# Side-chain edits to a nanobody against a bacterial phosphatase

An aspartate projects from a helix on the target, a protein-tyrosine-phosphatase from Pseudomonadota, beside a tyrosine and several alanines. The binder is a nanobody modelled against this site. All structures and outcomes are computed rather than measured, and the predictions may be mistaken.

Target sequence: MHTHPSDLLSLAAPAGGLILTPCPGSKELDTENALKQLKAAGASAVITLMPEAEMASNAVTDLPTLCAQNGLQWFHLPIEDDHAPAEDFAASWQAQRVAVHRLLDAGKRIAVHCKGGSGRTGLMAAQILVERGYTKEDALAAVKALRPKALSLAAHQDYLARLPVAA

Starting nanobody: EVQLQESGGGLVQAGGSLRLSCAASGRTSSIKFMGWFRQAPGKEREFVAEIYVSIGKPYYADSVKGRFTISRDNAKNTVYLQMNSLKPEDTAVYYCAADDSLPKRNYYWGQGTQVTVSS

Structure prediction before any mutation:
């Protein structure tokens, strides 16, 4: 049995969650079958953190089409590998953050991926947790329990440290 | 090893109020969330309310918002559920719950206390 690896980060009740996963199509399954397995794991949406050029280099430029065909809402929130989120991420997040949090408020699960499913994926998960009222300490601990190498890059640590705490 | 003891259930008229208490003992320092679930006969156990212990932030099911208030006494490791404007639909066994894990939900459960709302 071929599987696309993923790990659920469960949020406070009502039940919603973030499914931390590597790029669909980057493991044993092709892109669409990986997306079908994420859907079967309860994903309602997919967040792709790979910039467009990186998507092209990894032959996953069809992610938006495949997500739509499989009943998954697609969010594109590009973060350059090994860098802190920049102004393109900030603009994309500003446009999409309300929709993301509404899905989580409704108890839905959202798959979050970069290439490897660890560094940028863990950072995005931590940001979502902090925006949902988790302390930075708890957000970091929850992410590292599933992705031990996440939030190890100084640029990512500095970015998390500068995030506003939700009121 | 977390042990939970509920109290405060009973019979109350529709429109009335009750206050439930739940005291936690054992390894309480690991608790991240404390709260309440309920189970009516023939139904699945459902979420009612919980508190994120680190900052005291409450969360509520839509069915109880505005009527129920959860609070916590940090010194006593005790949570309370103030239930106002009770309806017959609130009739259930109410279970205290504690959760000691953020990435996975790992609930410890109390024995439950019956709340019955008569019309």

Numbering runs sequentially along each chain, not by an antibody scheme. The aspartate is the target's Asp138, initially contacted by all three of the binder's CDR loops. Each trial edits the current lead, the best design so far, and is compared with it.

## Trial 1: Position 55

Predicted binding improves with arginine in place of Ile55 in CDR2. Isoleucine only grazes the target's Gly133 and Thr135. Arginine rests on Thr135 and hydrogen-bonds to the backbone of Gly133 and Ala166, suggesting that a long hydrogen-bond donor can reach exposed carbonyls here. This design becomes the current lead.

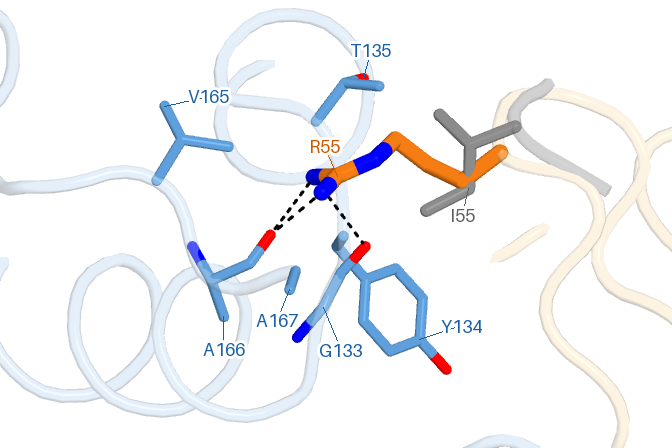
Arginine (orange) in place of Ile55 (gray), near the target's Gly133, Thr135 and Ala166 (blue). Dashes in these pictures mark polar contacts in a single prediction; some don't hold up in repeat predictions, and the text doesn't count them.

## Trial 2: Position 54

With arginine in place of Ser54 in CDR2, the modelled binder appears to hold less tightly. Serine hydrogen-bonds to the target's Asp138, whereas arginine forms a salt bridge with it and lies against it and Thr135. These seemingly favorable contacts do not explain the decline. Ser54 stays.

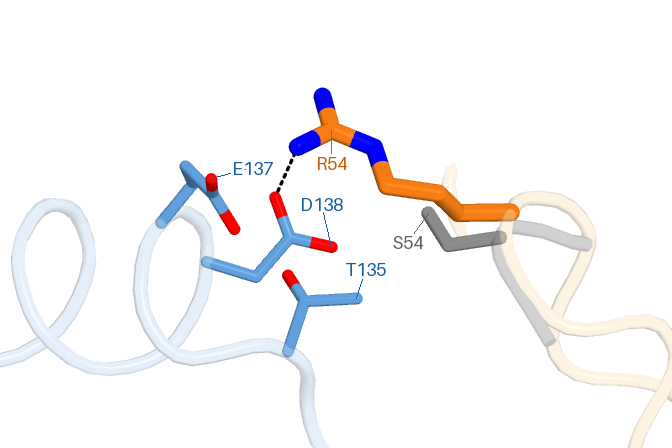
Arginine in place of Ser54, with the target's Thr135, Glu137 and Asp138.

## Trial 3: Positions 32, 54 and 104

For tyrosine in place of Lys32, arginine in place of Ser54 and threonine in place of Lys104, the prediction is much weaker binding. No reliable bound arrangement emerges. In the current lead, CDR1's Lys32 and CDR2's Ser54 engage the target's Asp138, while CDR3's Lys104 brushes Leu146. Losing the Lys32 salt bridge may contribute, but the edits cannot be separated, and none is kept.

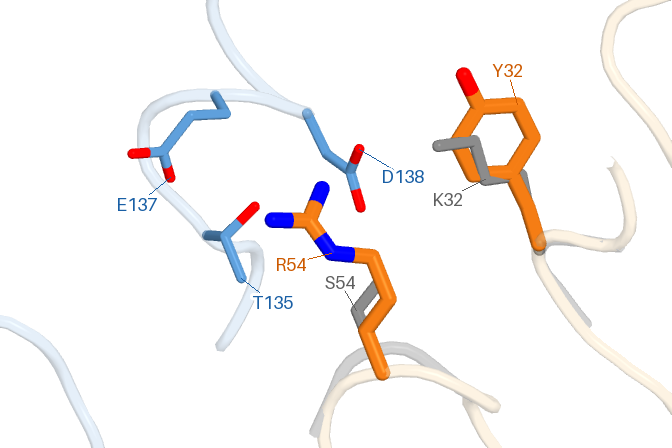
Tyrosine in place of Lys32 and arginine in place of Ser54, overlaid on the earlier design's pose near the target's Thr135, Glu137 and Asp138.

## Trial 4: Positions 54 and 103

Predicted binding improves after introducing arginine in place of Ser54 and isoleucine in place of Pro103. Arg54 now pairs with the target's Glu137 as well as Asp138, while the binder's Lys32 loses its salt bridge. In CDR3, Ile103 keeps proline's backbone hydrogen bond to the target's Ser10 and its packing against Leu9, Ala142 and Leu146, and adds Ala145.

Since Arg54 alone scores lower than serine, isoleucine probably supplies the gain, perhaps by fitting this nonpolar patch better, though the edits may cooperate. Both enter the current lead.

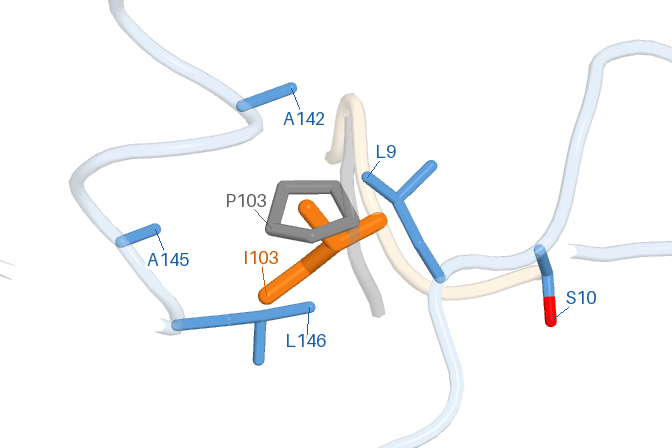
Isoleucine in place of Pro103, among the target's Leu9, Ser10, Ala142, Ala145 and Leu146.

## Trial 5: Position 56

With asparagine in place of Gly56, the binder is predicted to bind about as tightly. Neither residue makes lasting target contact from this CDR2 position. Elsewhere, the binder's Phe47 leaves the target's Pro14 and Ile103 leaves Leu9, without evident cost. Gly56 stays.

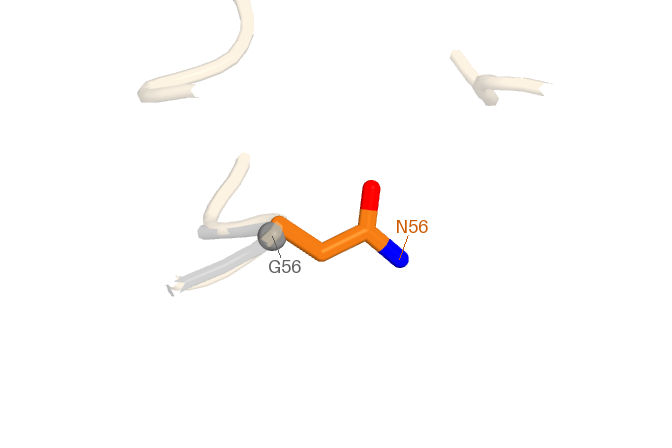
Asparagine in place of Gly56, with no target residue close enough to be drawn.

## Trial 6: Positions 59 and 105

Much weaker binding is expected for histidine in place of Tyr59 and asparagine in place of Arg105. In CDR2, tyrosine lies against the target's Ala12, whereas histidine only skims Ala12 and Arg132. In CDR3, arginine hydrogen-bonds to the target's Leu11 backbone, while asparagine holds no contact. Both replacements may be too short, but their shares of the loss are unknown. Neither is retained.

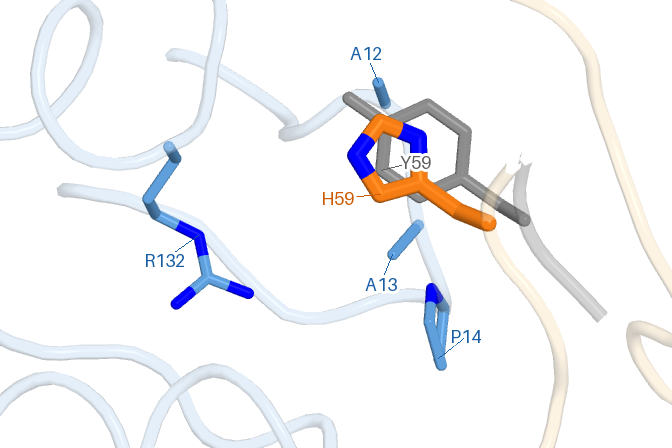
Histidine in place of Tyr59, near the target's Ala12, Pro14 and Arg132.

## Trial 7: Positions 55 and 103

Predicted binding falls sharply after introducing asparagine in place of Arg55 and proline in place of Ile103. Asn55 keeps the hydrogen bond to the target's Gly133 but loses Ala166 and Thr135. Proline touches the same residues as isoleucine here, so contacts alone do not distinguish them. The result fits a preference for Ile103 without isolating it, and the current lead stands.

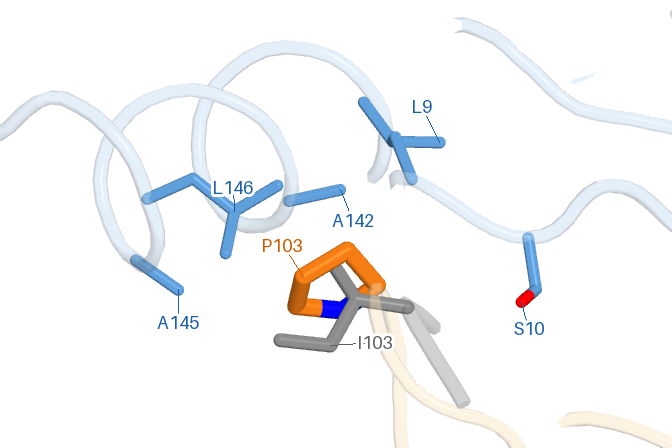
Proline in place of Ile103, with the target's Leu9, Ser10, Ala142, Ala145 and Leu146.

## Trial 8: Position 55

With lysine in place of Arg55, the modelled binder appears to bind less tightly. Lysine preserves the charge, the packing on the target's Thr135 and the hydrogen bonds to Gly133 and Ala166. The contacts leave the difference unexplained, although arginine's flat, broad tip may offer better bonding geometry. Arg55 stays.

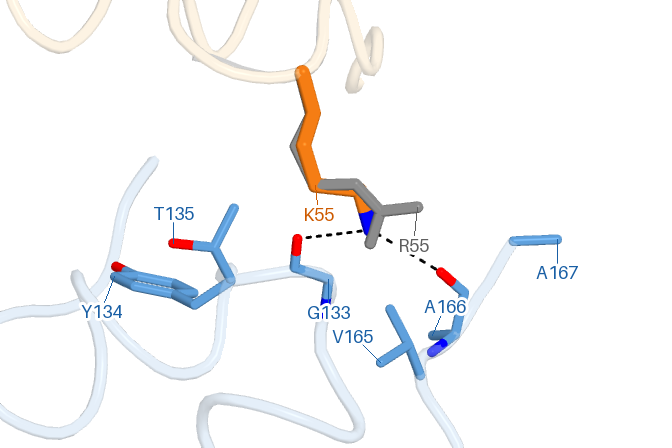
Lysine in place of Arg55, near the target's Gly133, Thr135 and Ala166.

## Trial 9: Position 102

For glycine in place of Leu102 in CDR3, the prediction is far weaker binding. Leucine covers the target's Asp138 and Ala142, while glycine offers only a backbone hydrogen bond to Tyr134. Removing the side chain probably leaves a gap and loosens the loop, which the returning salt bridge from the binder's Lys32 does not offset. Leu102 stays.

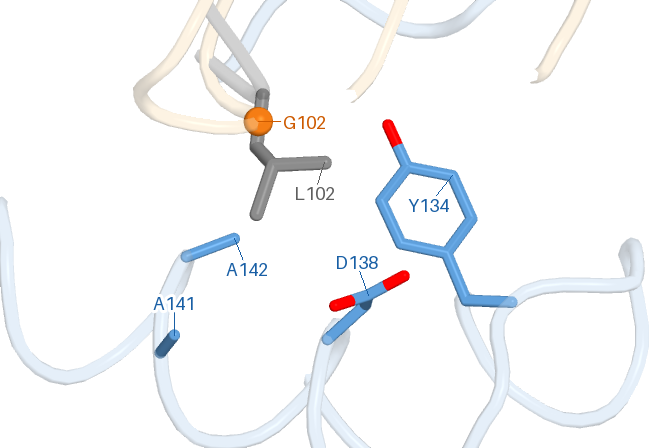
Glycine in place of Leu102, with the target's Tyr134, Asp138 and Ala142.

## Trial 10: Position 102

Predicted binding declines with valine in place of Leu102. Valine still meets the target's Asp138 and Ala142, but the binder's neighboring Ile103 loses its contact with Leu9 and its backbone hydrogen bond to Ser10. A shorter side chain, branched near the backbone, may seat CDR3 less well. Leucine is retained.

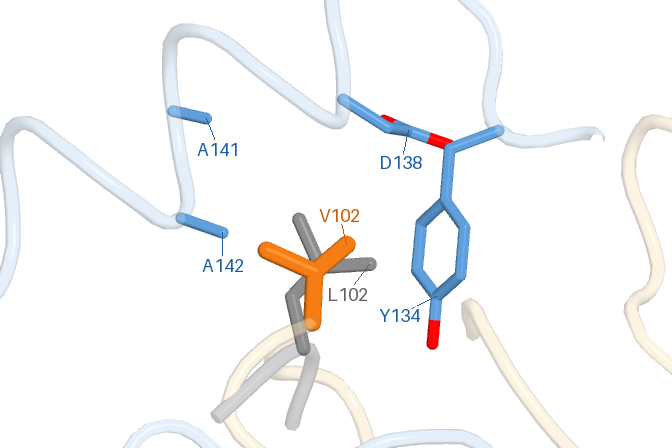
Valine in place of Leu102, with the target's Tyr134, Asp138 and Ala142.

## Trial 11: Positions 54, 55 and 57

With lysine in place of Arg54, threonine in place of Arg55 and arginine in place of Lys57, the binder is predicted to bind more tightly. Lys54 preserves the salt bridges to the target's Glu137 and Asp138. Thr55 gives up the hydrogen bonds to Gly133 and Ala166 and scarcely meets Thr135. Arg57 lies on Gly133, as lysine does, and adds a hydrogen bond to the Ala167 backbone.

Position 57 may take over anchoring the target's chain end, but no single edit can be credited. All three CDR2 edits enter the current lead.

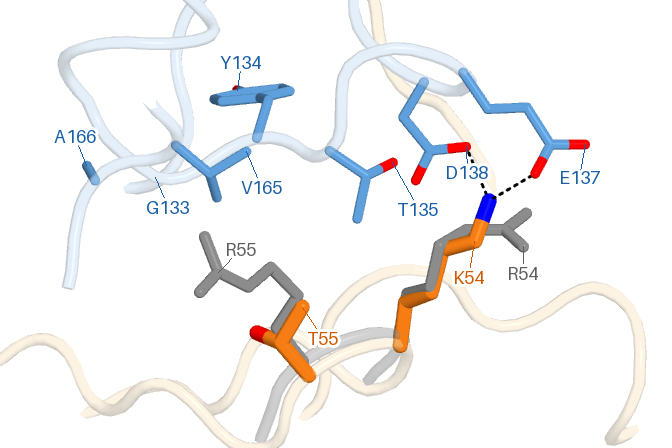
Lysine in place of Arg54 and threonine in place of Arg55, near the target's Gly133, Thr135, Glu137 and Asp138.

## Trial 12: Position 57

Little change in binding is expected for tryptophan in place of Arg57. The hydrogen bond to the target's Ala167 disappears, but the ring spreads across Gly133, Ala166 and Ala167. Broad packing apparently substitutes for the polar contact. Arg57 stays.

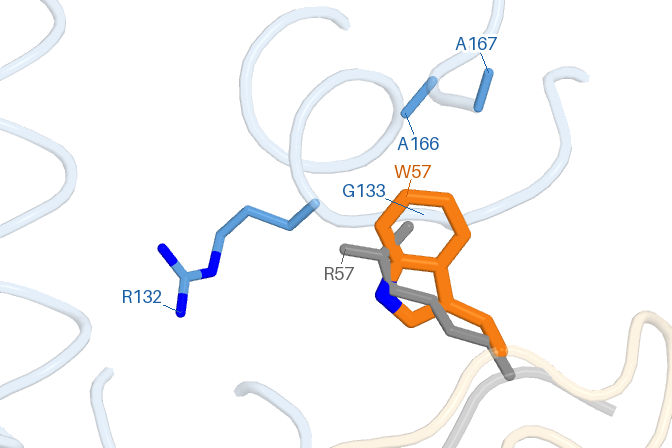
Tryptophan in place of Arg57, with the target's Gly133, Ala166 and Ala167.

## Trial 13: Positions 55, 102 and 105

Predicted binding drops after introducing isoleucine in place of Thr55, isoleucine in place of Leu102 and lysine in place of Arg105. Ile55 sits more firmly on the target's Thr135, but Ile102 loses Tyr134, and Lys105 keeps the backbone bond to Leu11 while losing the one to Pro14. The binder's Ile103 also leaves Leu146. The CDR3 losses are plausible causes, though none is isolated. The current lead is unchanged.

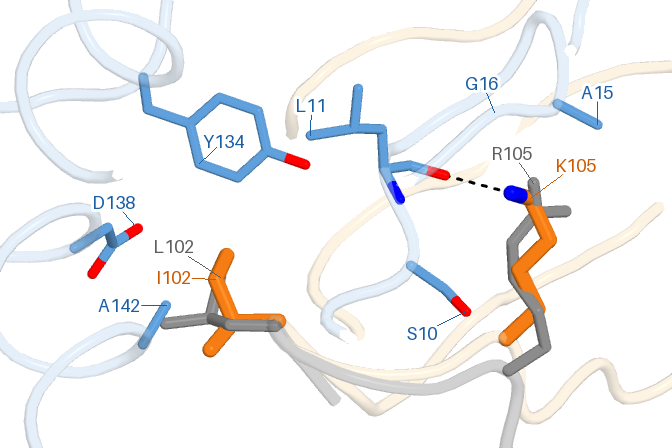
Isoleucine in place of Leu102 and lysine in place of Arg105, near the target's Leu11, Tyr134, Asp138 and Ala142.

## Trial 14: Positions 55 and 104

With arginine in place of Thr55 and arginine in place of Lys104, the modelled binder appears to hold about as tightly. Arg55 restores the hydrogen bonds to the target's Gly133 and Ala166, and Arg104, like lysine, only brushes Ser10. Those bonds may be redundant once the binder's Arg57 holds the same region. Neither edit is kept.

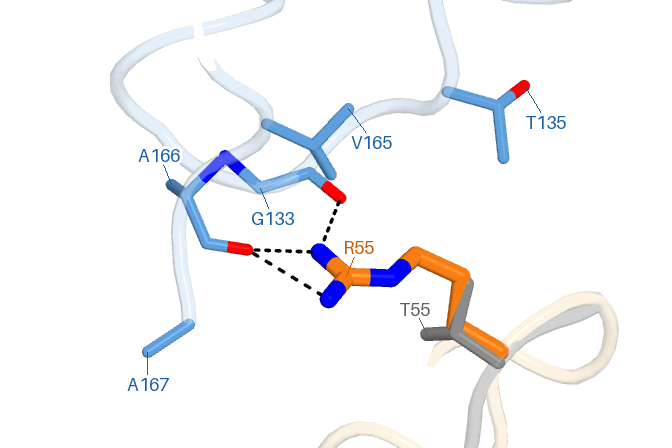
Arginine in place of Thr55, near the target's Gly133, Thr135 and Ala166.

## Trial 15: Positions 54 and 103

For tyrosine in place of Lys54 and leucine in place of Ile103, the prediction is much weaker binding. Uncharged Tyr54 keeps the target's Thr135 but forfeits the salt bridges to Glu137 and Asp138. Leu103 retains only Ala145, losing Leu9, Ala142, Leu146 and the Ser10 backbone bond. Lost charge pairing, altered branching or both could be responsible. Neither edit is carried forward.

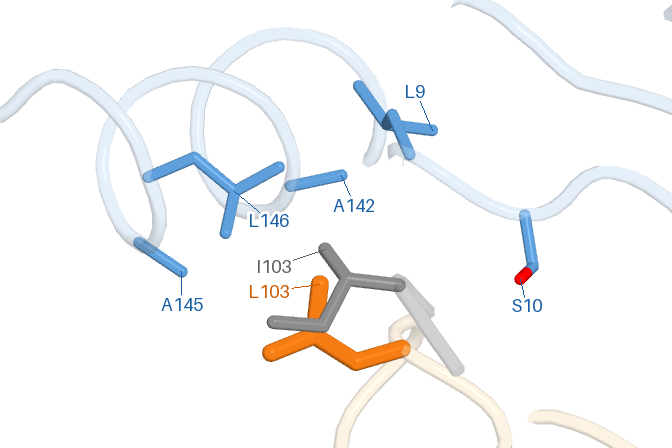
Leucine in place of Ile103, with the target's Leu9, Ser10, Ala142, Ala145 and Leu146.

## Trial 16: Position 57

Predicted binding weakens with serine in place of Arg57. Serine maintains no target contact, giving up Gly133 and Ala167. Given tryptophan's tolerance here, reach seems to matter more than charge. Arg57 stays.

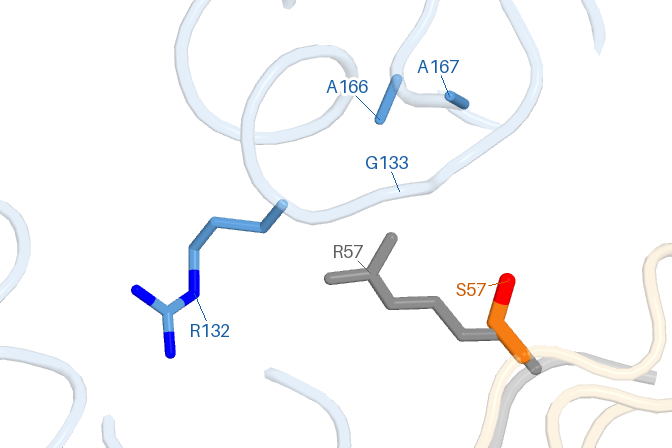
Serine in place of Arg57, near the target's Gly133, Ala166 and Ala167.

## The best design

The best design comes from trial 11 and carries Lys54, Thr55, Arg57 and Ile103. It is predicted to bind far better than the starting nanobody, with a confidently modelled interface.

Final sequence: EVQLQESGGGLVQAGGSLRLSCAASGRTSSIKFMGWFRQAPGKEREFVAEIYVKTGRPYYADSVKGRFTISRDNAKNTVYLQMNSLKPEDTAVYYCAADDSLIKRNYYWGQGTQVTVSS

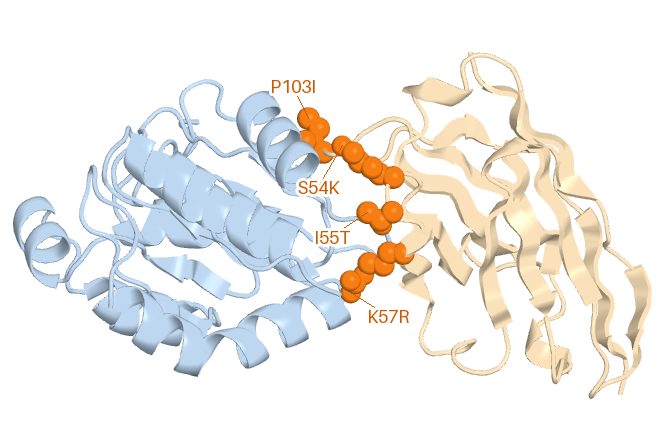
The final complex, with the target pale blue, the binder pale orange and side chains that differ from the start as orange spheres.

## What the target wants from a binder

The predictions favor closely fitted nonpolar side chains in CDR3: Leu102 over the target's Tyr134, Asp138 and Ala142, and Ile103 against Leu9, Ala142, Ala145 and Leu146, with its backbone bonded to Ser10. The binder's Arg105 adds hydrogen bonds to the Leu11 and Pro14 backbone.

In CDR2, the favored design places Lys54 against the target's Glu137 and Asp138, although positive charge at 54 does not help by itself. Position 57 suits a large side chain, arginine or tryptophan, that reaches Gly133 and the chain end. With Arg57 present, position 55 appears to accept threonine or arginine. The binder's Phe33, Phe47, Glu50 and Tyr52 also carry the interface but are never varied.

The predictions argue against shrinking positions 57 or 102. More tentatively, since the evidence comes from combined edits, they discourage replacing Tyr59, Ile103 or Arg105. Even conservative swaps warrant caution, because similar contacts can accompany weaker predicted binding.